# Mutating a minibinder against a Bacillales endonuclease domain-containing protein

The target was an endonuclease domain-containing protein from Bacillales, possibly a single domain of it.

Target sequence: MKTQVPCGRYRIDLALPHYRIAIECDGHDFHSSRSQKAHDRKKDRFLRERGWMVMRFTGSQINGKMAYVIRQIEEAAR

Starting minibinder: ESPEERAKNMLRFAQVLAGRLVKQEGEKGFVVVLYGVPLIFNPKTGEIELDINKEVKPEAEAEAEAAQ

Co-folded model of the target and the binder:
């Protein structure tokens, strides 16, 4: 992986701005490399440093365990 | 799972989540933004749908914009 956008212009997969919760779905990156994973870690850190709670789920969890995933998000949102 | 099917599953997930938050916190708690597009409640259908005429930036981007 070469360059990434260095000034954190990041798009959150699913945002709950009222609660400042960012939800990221793993299933969007079929060709994840070590540098792509490092980019994702930088994004998560960028968001967390700005007060966002970052929750990460896989597509399998969302599709097969949706009620459980939503319950975790609801608890985080209180 | 195809990319199209995944997008539909994410929309369904976002709709369910928004419905739960509306019951918990009212309309303000329901605000859910999927890939930059907010969901809204449509009283004609009774469903939560994407508002394709509106794009919402994450608060971090909005904070930078407000600092101008």
């Amino acid at each position: 992986m070469k360059t990434q956008v260095p000034c954190g212009r990041y798009r959150i997969d699913l945002a709950l701005p009222h609660y400042r919760i960012a939800i990221e779905c793993d299933g969007h990156d079929f060709h994840s490399s070590r540098s792509q994973k490092a980019h994702d870690r930088k994004k998560d850190r960028f968001l967390r440093e700005r007060g966002w709670m970052v929750m990460r789920f896989t597509g399998s969890q969302i599709n097969g365990k949706m009620a459980y995933v939503i319950r975790q998000i609801e608890e985080a949102a209180r | 799972e195809s990319p199209e099917e995944r997008a539909k599953n994410m929309l369904r997930f976002a709709q369910v989540l928004a419905g739960r938050l509306v019951k918990q916190e009212g309309e303000k708690g329901f605000v859910v933004v999927l890939y930059g597009v907010p969901l809204i409640f449509n009283p004609k259908t009774g469903e939560i749908e994407l508002d394709i005429n509106k794009e919402v930036k994450p608060e971090a981007e909005a904070e930078a914009e407000a600092a101008q």

All structures and mutational effects described here were computed rather than measured, with each effect inferred from the score given to a predicted interface.

1. The first step combined F13H and E63Q. F13, on the binder's first helix, sat among target L14, I62, M66, V69, I70 and I73, while loop residue E63 formed a salt bridge with target R20. The variant was a far poorer predicted binder and had no reliable placement. A polar histidine probably suited that hydrophobic pocket badly, although the loss of the glutamate's charge may have contributed.

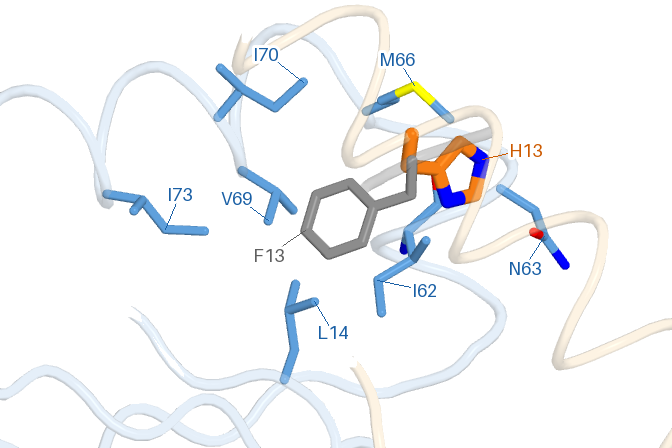
F13H beside target L14, I62, M66, V69, I70 and I73, with the old side chain gray, the new one orange and target residues blue. These views use one predicted model apiece and draw its polar contacts as dashes; the text follows the consensus of the predictions, so the two can differ.

2. R6S and L21F both changed the first helix, where R6 grazed target C25 and G27 and L21 rested against target L16 and Y19. The pair came out far behind in the prediction, with no convincing complex. A rigid ring may have crowded the space that leucine filled, but its effect could not be separated from that of R6S.

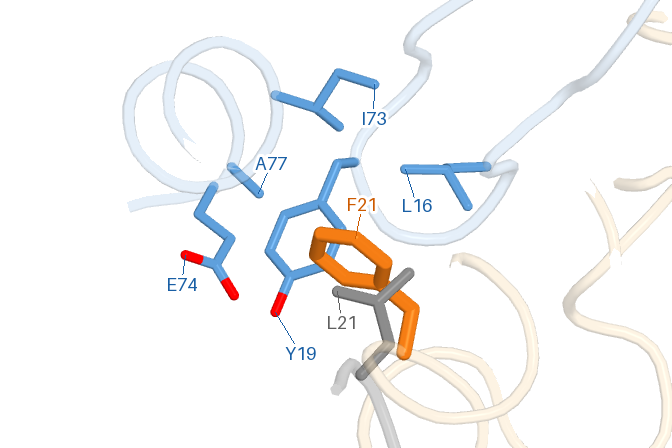
L21F near target L16, Y19 and I73.

3. Next came V22S and Y35N. Helical V22 had no consistent target contact. Y35, just past the binder's first strand, lay against target D13 and hydrogen-bonded through its backbone to D13 and R11. The variant was superior by the score and became the parent sequence. N35 retained only the backbone bond to D13, S22 stayed off the interface, and binder E59 lost a salt bridge to target R20. The tyrosine ring was evidently dispensable, but the contacts did not explain the gain.

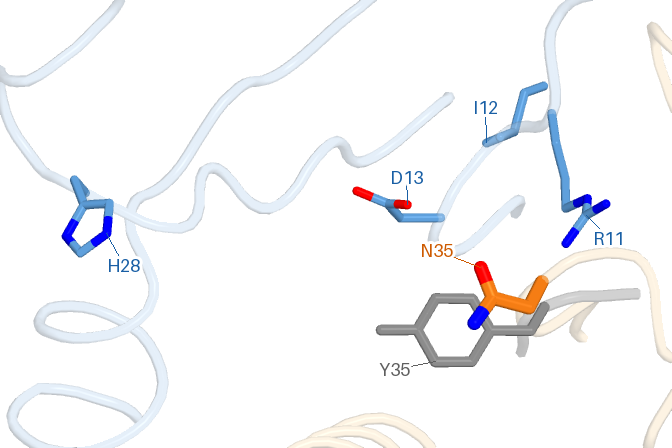
Y35N alongside target R11, I12 and D13.

4. R20W was paired with N35W. The binder's R20 lay across target I70 and E74, forming a salt bridge with the latter, and N35 held the backbone bond to D13. The predicted effect was strongly negative. The binder shifted, with W20 against target Y19, I73, E74 and A77 and W35 disengaged. Binder R12 and F13 found new partners, but A14, L17 and E25 lost their contacts with target L14, L16 and Y19, respectively. The added bulk and missing charge plausibly pushed the helix out of its seat.

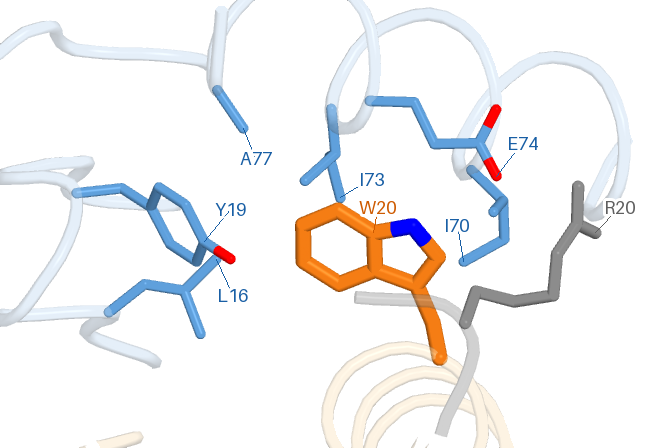
R20W among target Y19, I70, I73, E74 and A77.

5. L34K and N35M altered adjacent positions: L34, on the binder's first strand, leaned on target L14, and N35 was bonded to the D13 backbone. This variant was much inferior by the score and could not be docked with confidence. Lysine was the likelier culprit, since it put a charge against a hydrophobic side chain, whereas methionine could still offer a backbone hydrogen bond.

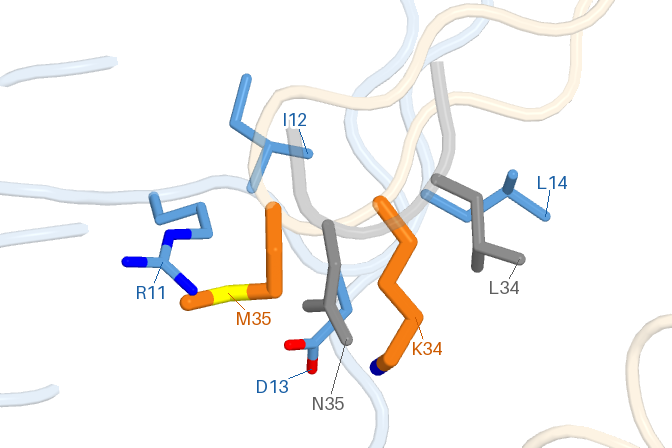
L34K and N35M opposite target R11, I12, D13 and L14.

6. This step made F13P and A60S. F13 filled the pocket around target L14, I62, M66, V69 and I70, and loop residue A60 only brushed target W52. The variant fell far behind in the prediction, with no dependable binding mode. Proline both removed the ring and interrupted helical hydrogen bonding, which seemed more consequential than the small change at position 60.

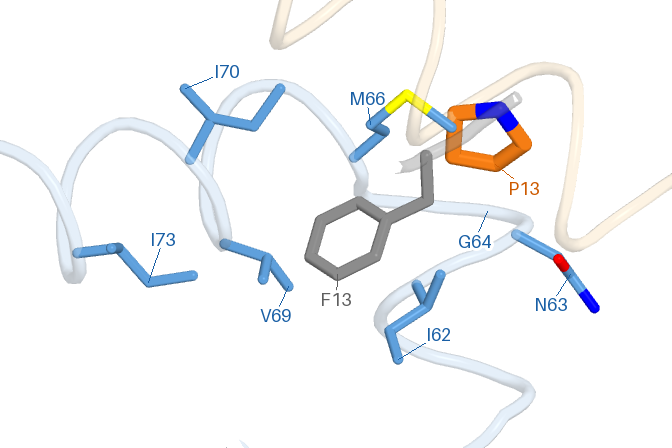
F13P facing target I62, M66, V69 and I70.

7. R20L and A60I replaced the arginine that contacted target I70 and E74 and the alanine at the edge of target W52. The result was a much poorer predicted binder whose position was uncertain. Leucine, like tryptophan before it, could not form a salt bridge with E74. That shared loss suggested the charge mattered, though neither mutation at position 20 was made alone.

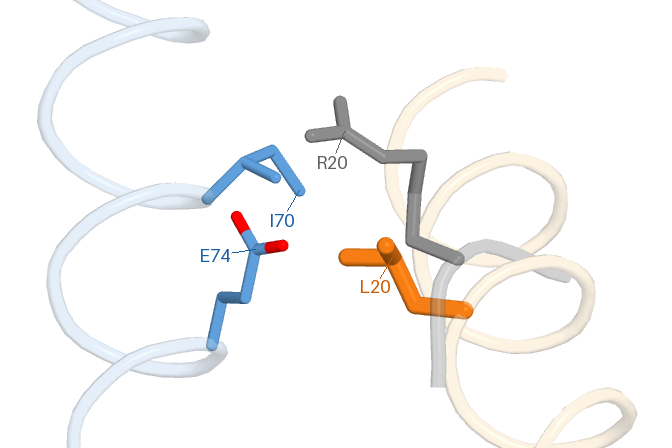
R20L next to target I70 and E74.

8. V32A and L34R changed one face of the binder's first strand, where V32 touched target L14 and L16 and L34 touched L14. The predicted effect was large and negative, and no credible complex emerged. Shrinking one side chain and charging the other probably left the target's leucines without a suitable hydrophobic cover.

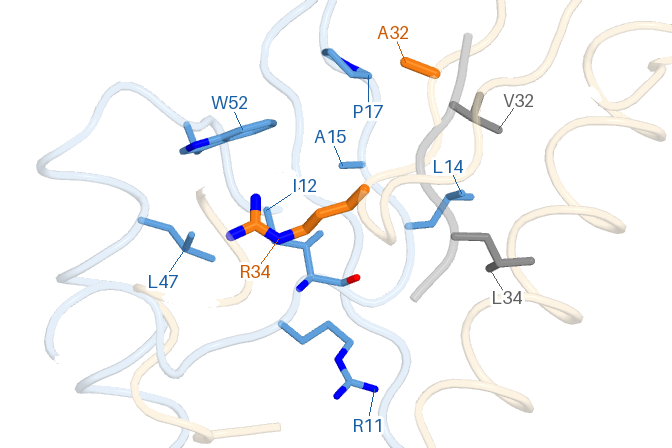
V32A and L34R near target I12, L14, A15 and P17.

9. F30M was combined with A60L. F30, on the first strand, lay against target H18 and Y19, while A60 scarcely reached target W52. The variant came out ahead in the prediction, and both mutations entered the parent sequence. M30 kept the Y19 contact but not H18, and L60 now rested on W52. A flexible methionine may have fitted better beside Y19, or leucine may have buried more of the tryptophan ring.

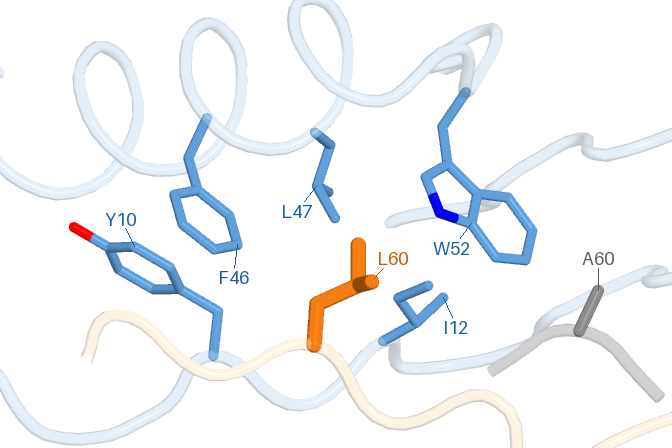
A60L with target I12, F46, L47 and W52.

10. V16A and F41Y involved a helical valine touching target M66 and I70 and a second-strand phenylalanine with no regular target partner. The score was essentially unchanged, and the parent sequence was retained. A16 only skimmed M66 and I70, and Y41 remained uninvolved. Position 16 appeared to lie at the rim of the hydrophobic patch, where a smaller side chain cost little.

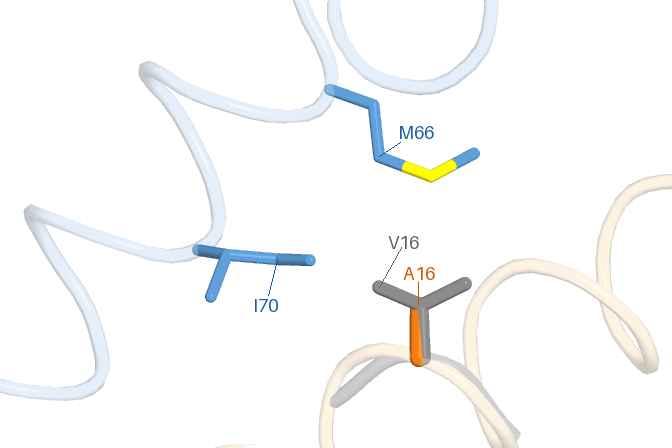
V16A opposite target M66 and I70.

11. E55K and E63A removed acidic side chains from the binder's C-terminal loop. E55 had no lasting target contact, and E63 by now only grazed target G8. The predicted effect was neutral, so neither was kept. K55 stayed clear of the target, A63 lightly touched target I12, A15 and W52, and binder E59 settled against target P17. These charges apparently contributed little.

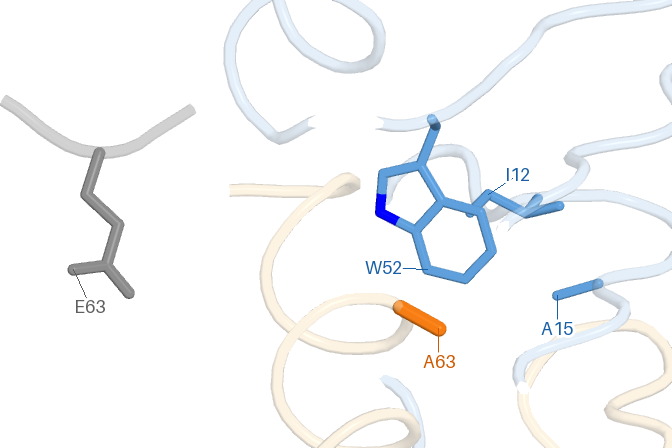
E63A near target I12, A15 and W52.

12. M10F and L34E changed the helical methionine lying on target C25 and the strand leucine lying on target L14. By the score the variant was far inferior, and it had no trustworthy pose. Charges of either sign at position 34 had now accompanied large losses, consistent with a need for a nonpolar residue there. Crowding by F10 could also have played a part.

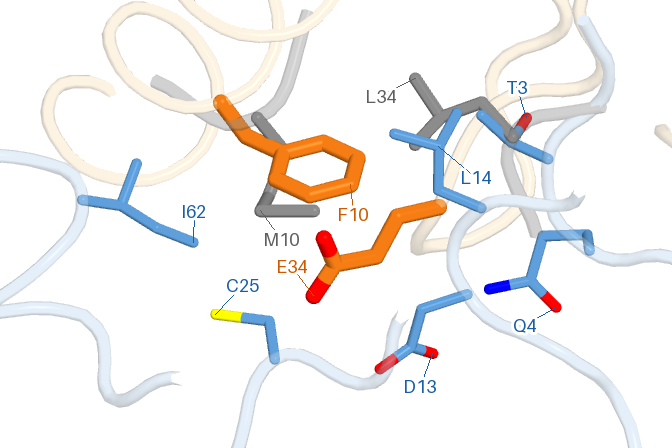
M10F and L34E with target D13, L14, C25 and I62.

13. G36V and A62H enlarged small loop residues in the binder: G36 passed close to target R11 and I12, and A62 sat against target F46. The variant came out a long way behind in the prediction, its placement unresolved. Valine may have disfavored a backbone turn open to glycine, or histidine may have been too large beside F46.

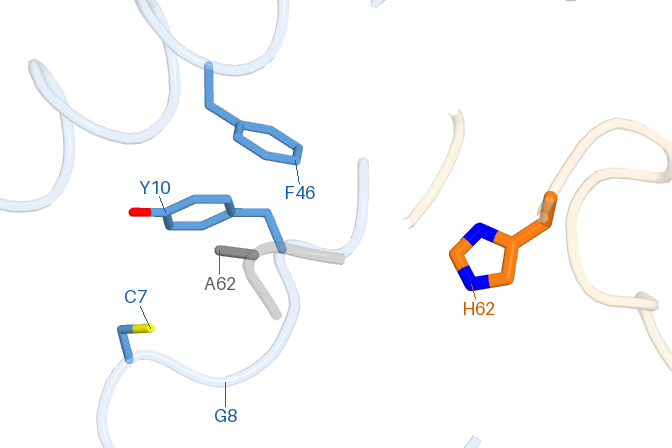
A62H near target Y10 and F46.

14. N9T and V16T introduced threonines into the first helix, where N9 contacted target N63 and V16 contacted target M66 and I70. The variant scored about level with the parent sequence and was not adopted. T9 still met N63, T16 held I70 but not M66, and binder F13 gained a contact with target I23. Both sites seemed peripheral enough to accept a small polar group.

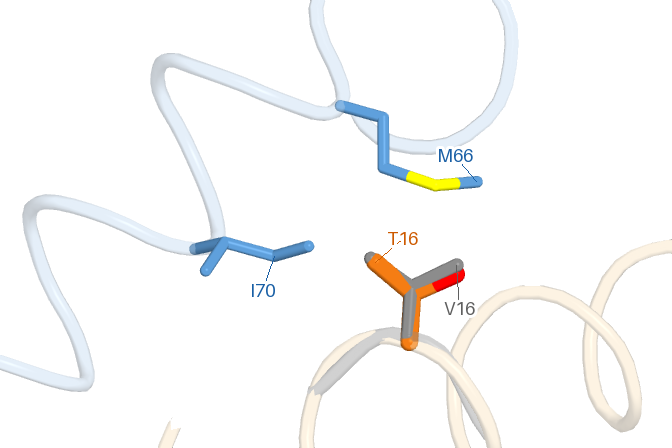
V16T beside target M66 and I70.

15. Q24R was paired with M30L. Q24, late in the first helix, made glancing contacts with target Y19, E74, A77 and R78, and M30 lay on Y19. This was a poorer predicted binder. R24 hydrogen-bonded to the backbone of E74 and A77, but L30 let go of Y19 and binder L21 lost a contact with E74. The new hydrogen bonds apparently did not make up for the lost packing.

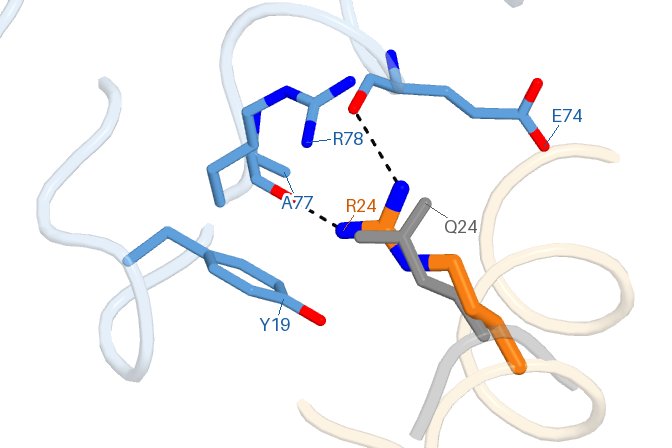
Q24R with target Y19, E74, A77 and R78.

16. L21N and V32N replaced the helical leucine against target L16, Y19 and E74 and the strand valine against target L14 and L16. The predicted effect was severely negative, leaving no well-defined complex. Both residues had covered L16, and burying polar amides there without hydrogen-bond partners would probably be costly.

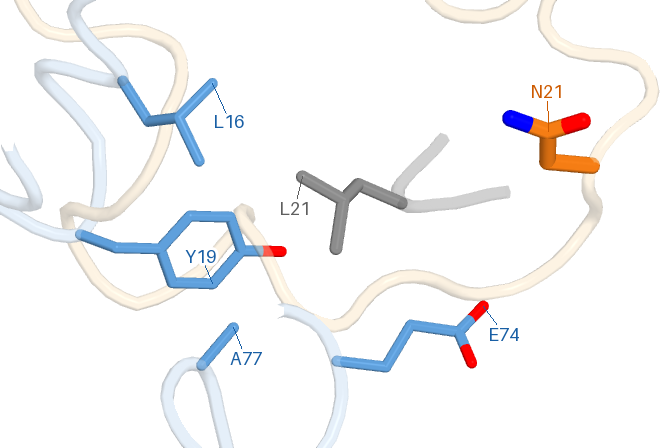
L21N facing target L16, Y19, E74 and A77.

17. M30Y and E59L changed the methionine on target Y19 and a loop glutamate with no persistent target contact. The variant was greatly inferior by the score. L59 reached target W52, but Y30 left Y19 and only brushed P17, and binder L21 again lost E74. As with M30L, the loss coincided with position 30 leaving Y19, though the contacts alone did not account for its size.

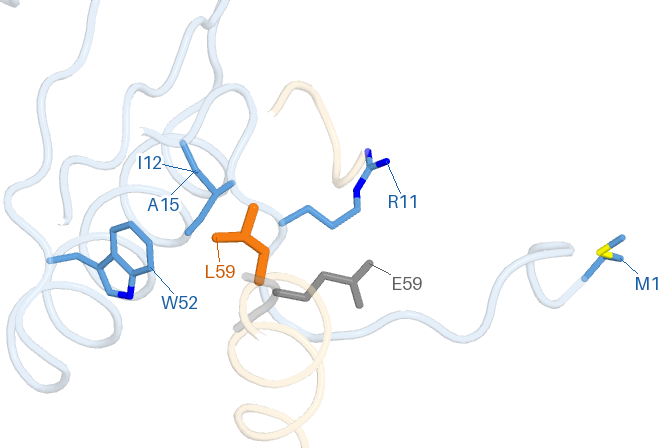
E59L near target I12, A15 and W52.

18. N35M and L60A changed the residue bonded to the target D13 backbone and the leucine resting on target W52. The prediction came out about even, and the parent sequence stood. M35 preserved the backbone bond, supporting L34K as the problem in step 5. A60 lost W52 at no evident cost, hinting that F30M mattered more in step 9, unless M35 compensated here.

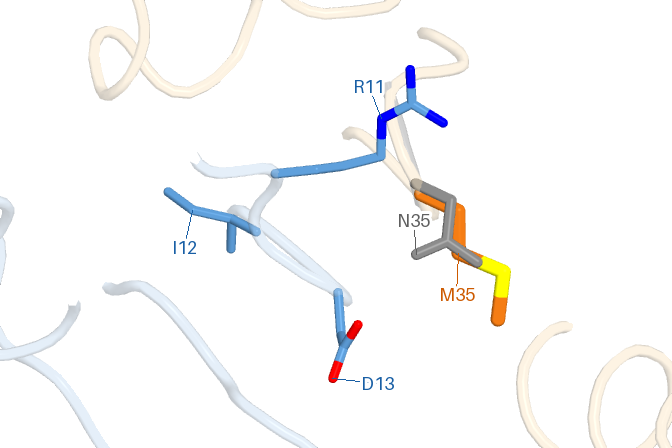
N35M alongside target R11, I12 and D13.

The best design was the one from step 9, carrying V22S, F30M, Y35N and A60L. It was a far better predicted binder than the starting sequence, and its interface was modelled with confidence.

Final sequence: ESPEERAKNMLRFAQVLAGRLSKQEGEKGMVVVLNGVPLIFNPKTGEIELDINKEVKPELEAEAEAAQ

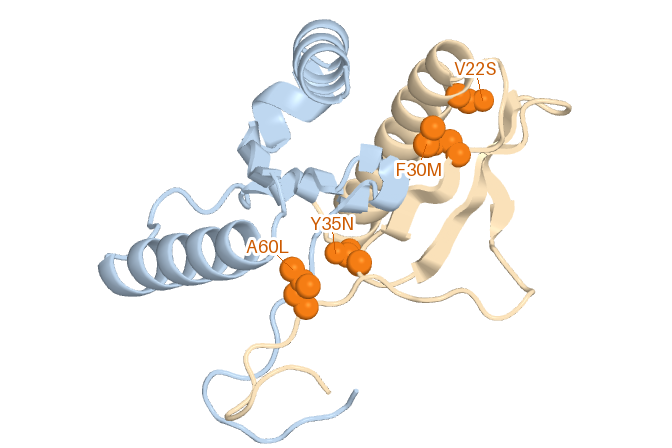
The final complex, with the target pale blue, the binder pale orange and side chains that differ from the start shown as orange spheres.

Although every mutation was judged as part of a pair, the predictions favored a consistent arrangement: hydrophobic cover over target L14 and L16 and the helical face bearing M66, V69, I70 and I73. The binder supplied this with F13 in the pocket, A14, L17 and L21 along the helix, and V32 and L34 on the strand. At the edges, the predictions favored arginine at binder position 20 to pair with target E74, and methionine at 30 against target Y19. Backbone hydrogen bonds from binder V33 to target A15 and from position 35 to target D13 aligned the strand, with either asparagine or methionine serving at 35.

Binder positions 9, 16, 55 and 63 tolerated the changes tried, and contact with target W52 looked optional. The predictions argued for avoiding polar or charged residues at 13, 21, 32 and 34, proline at 13, and loss of the positive charge at 20. Less certainly, they disfavored extra bulk at 10, 21, 36 and 62, and any change at 30 that gave up the contact with target Y19.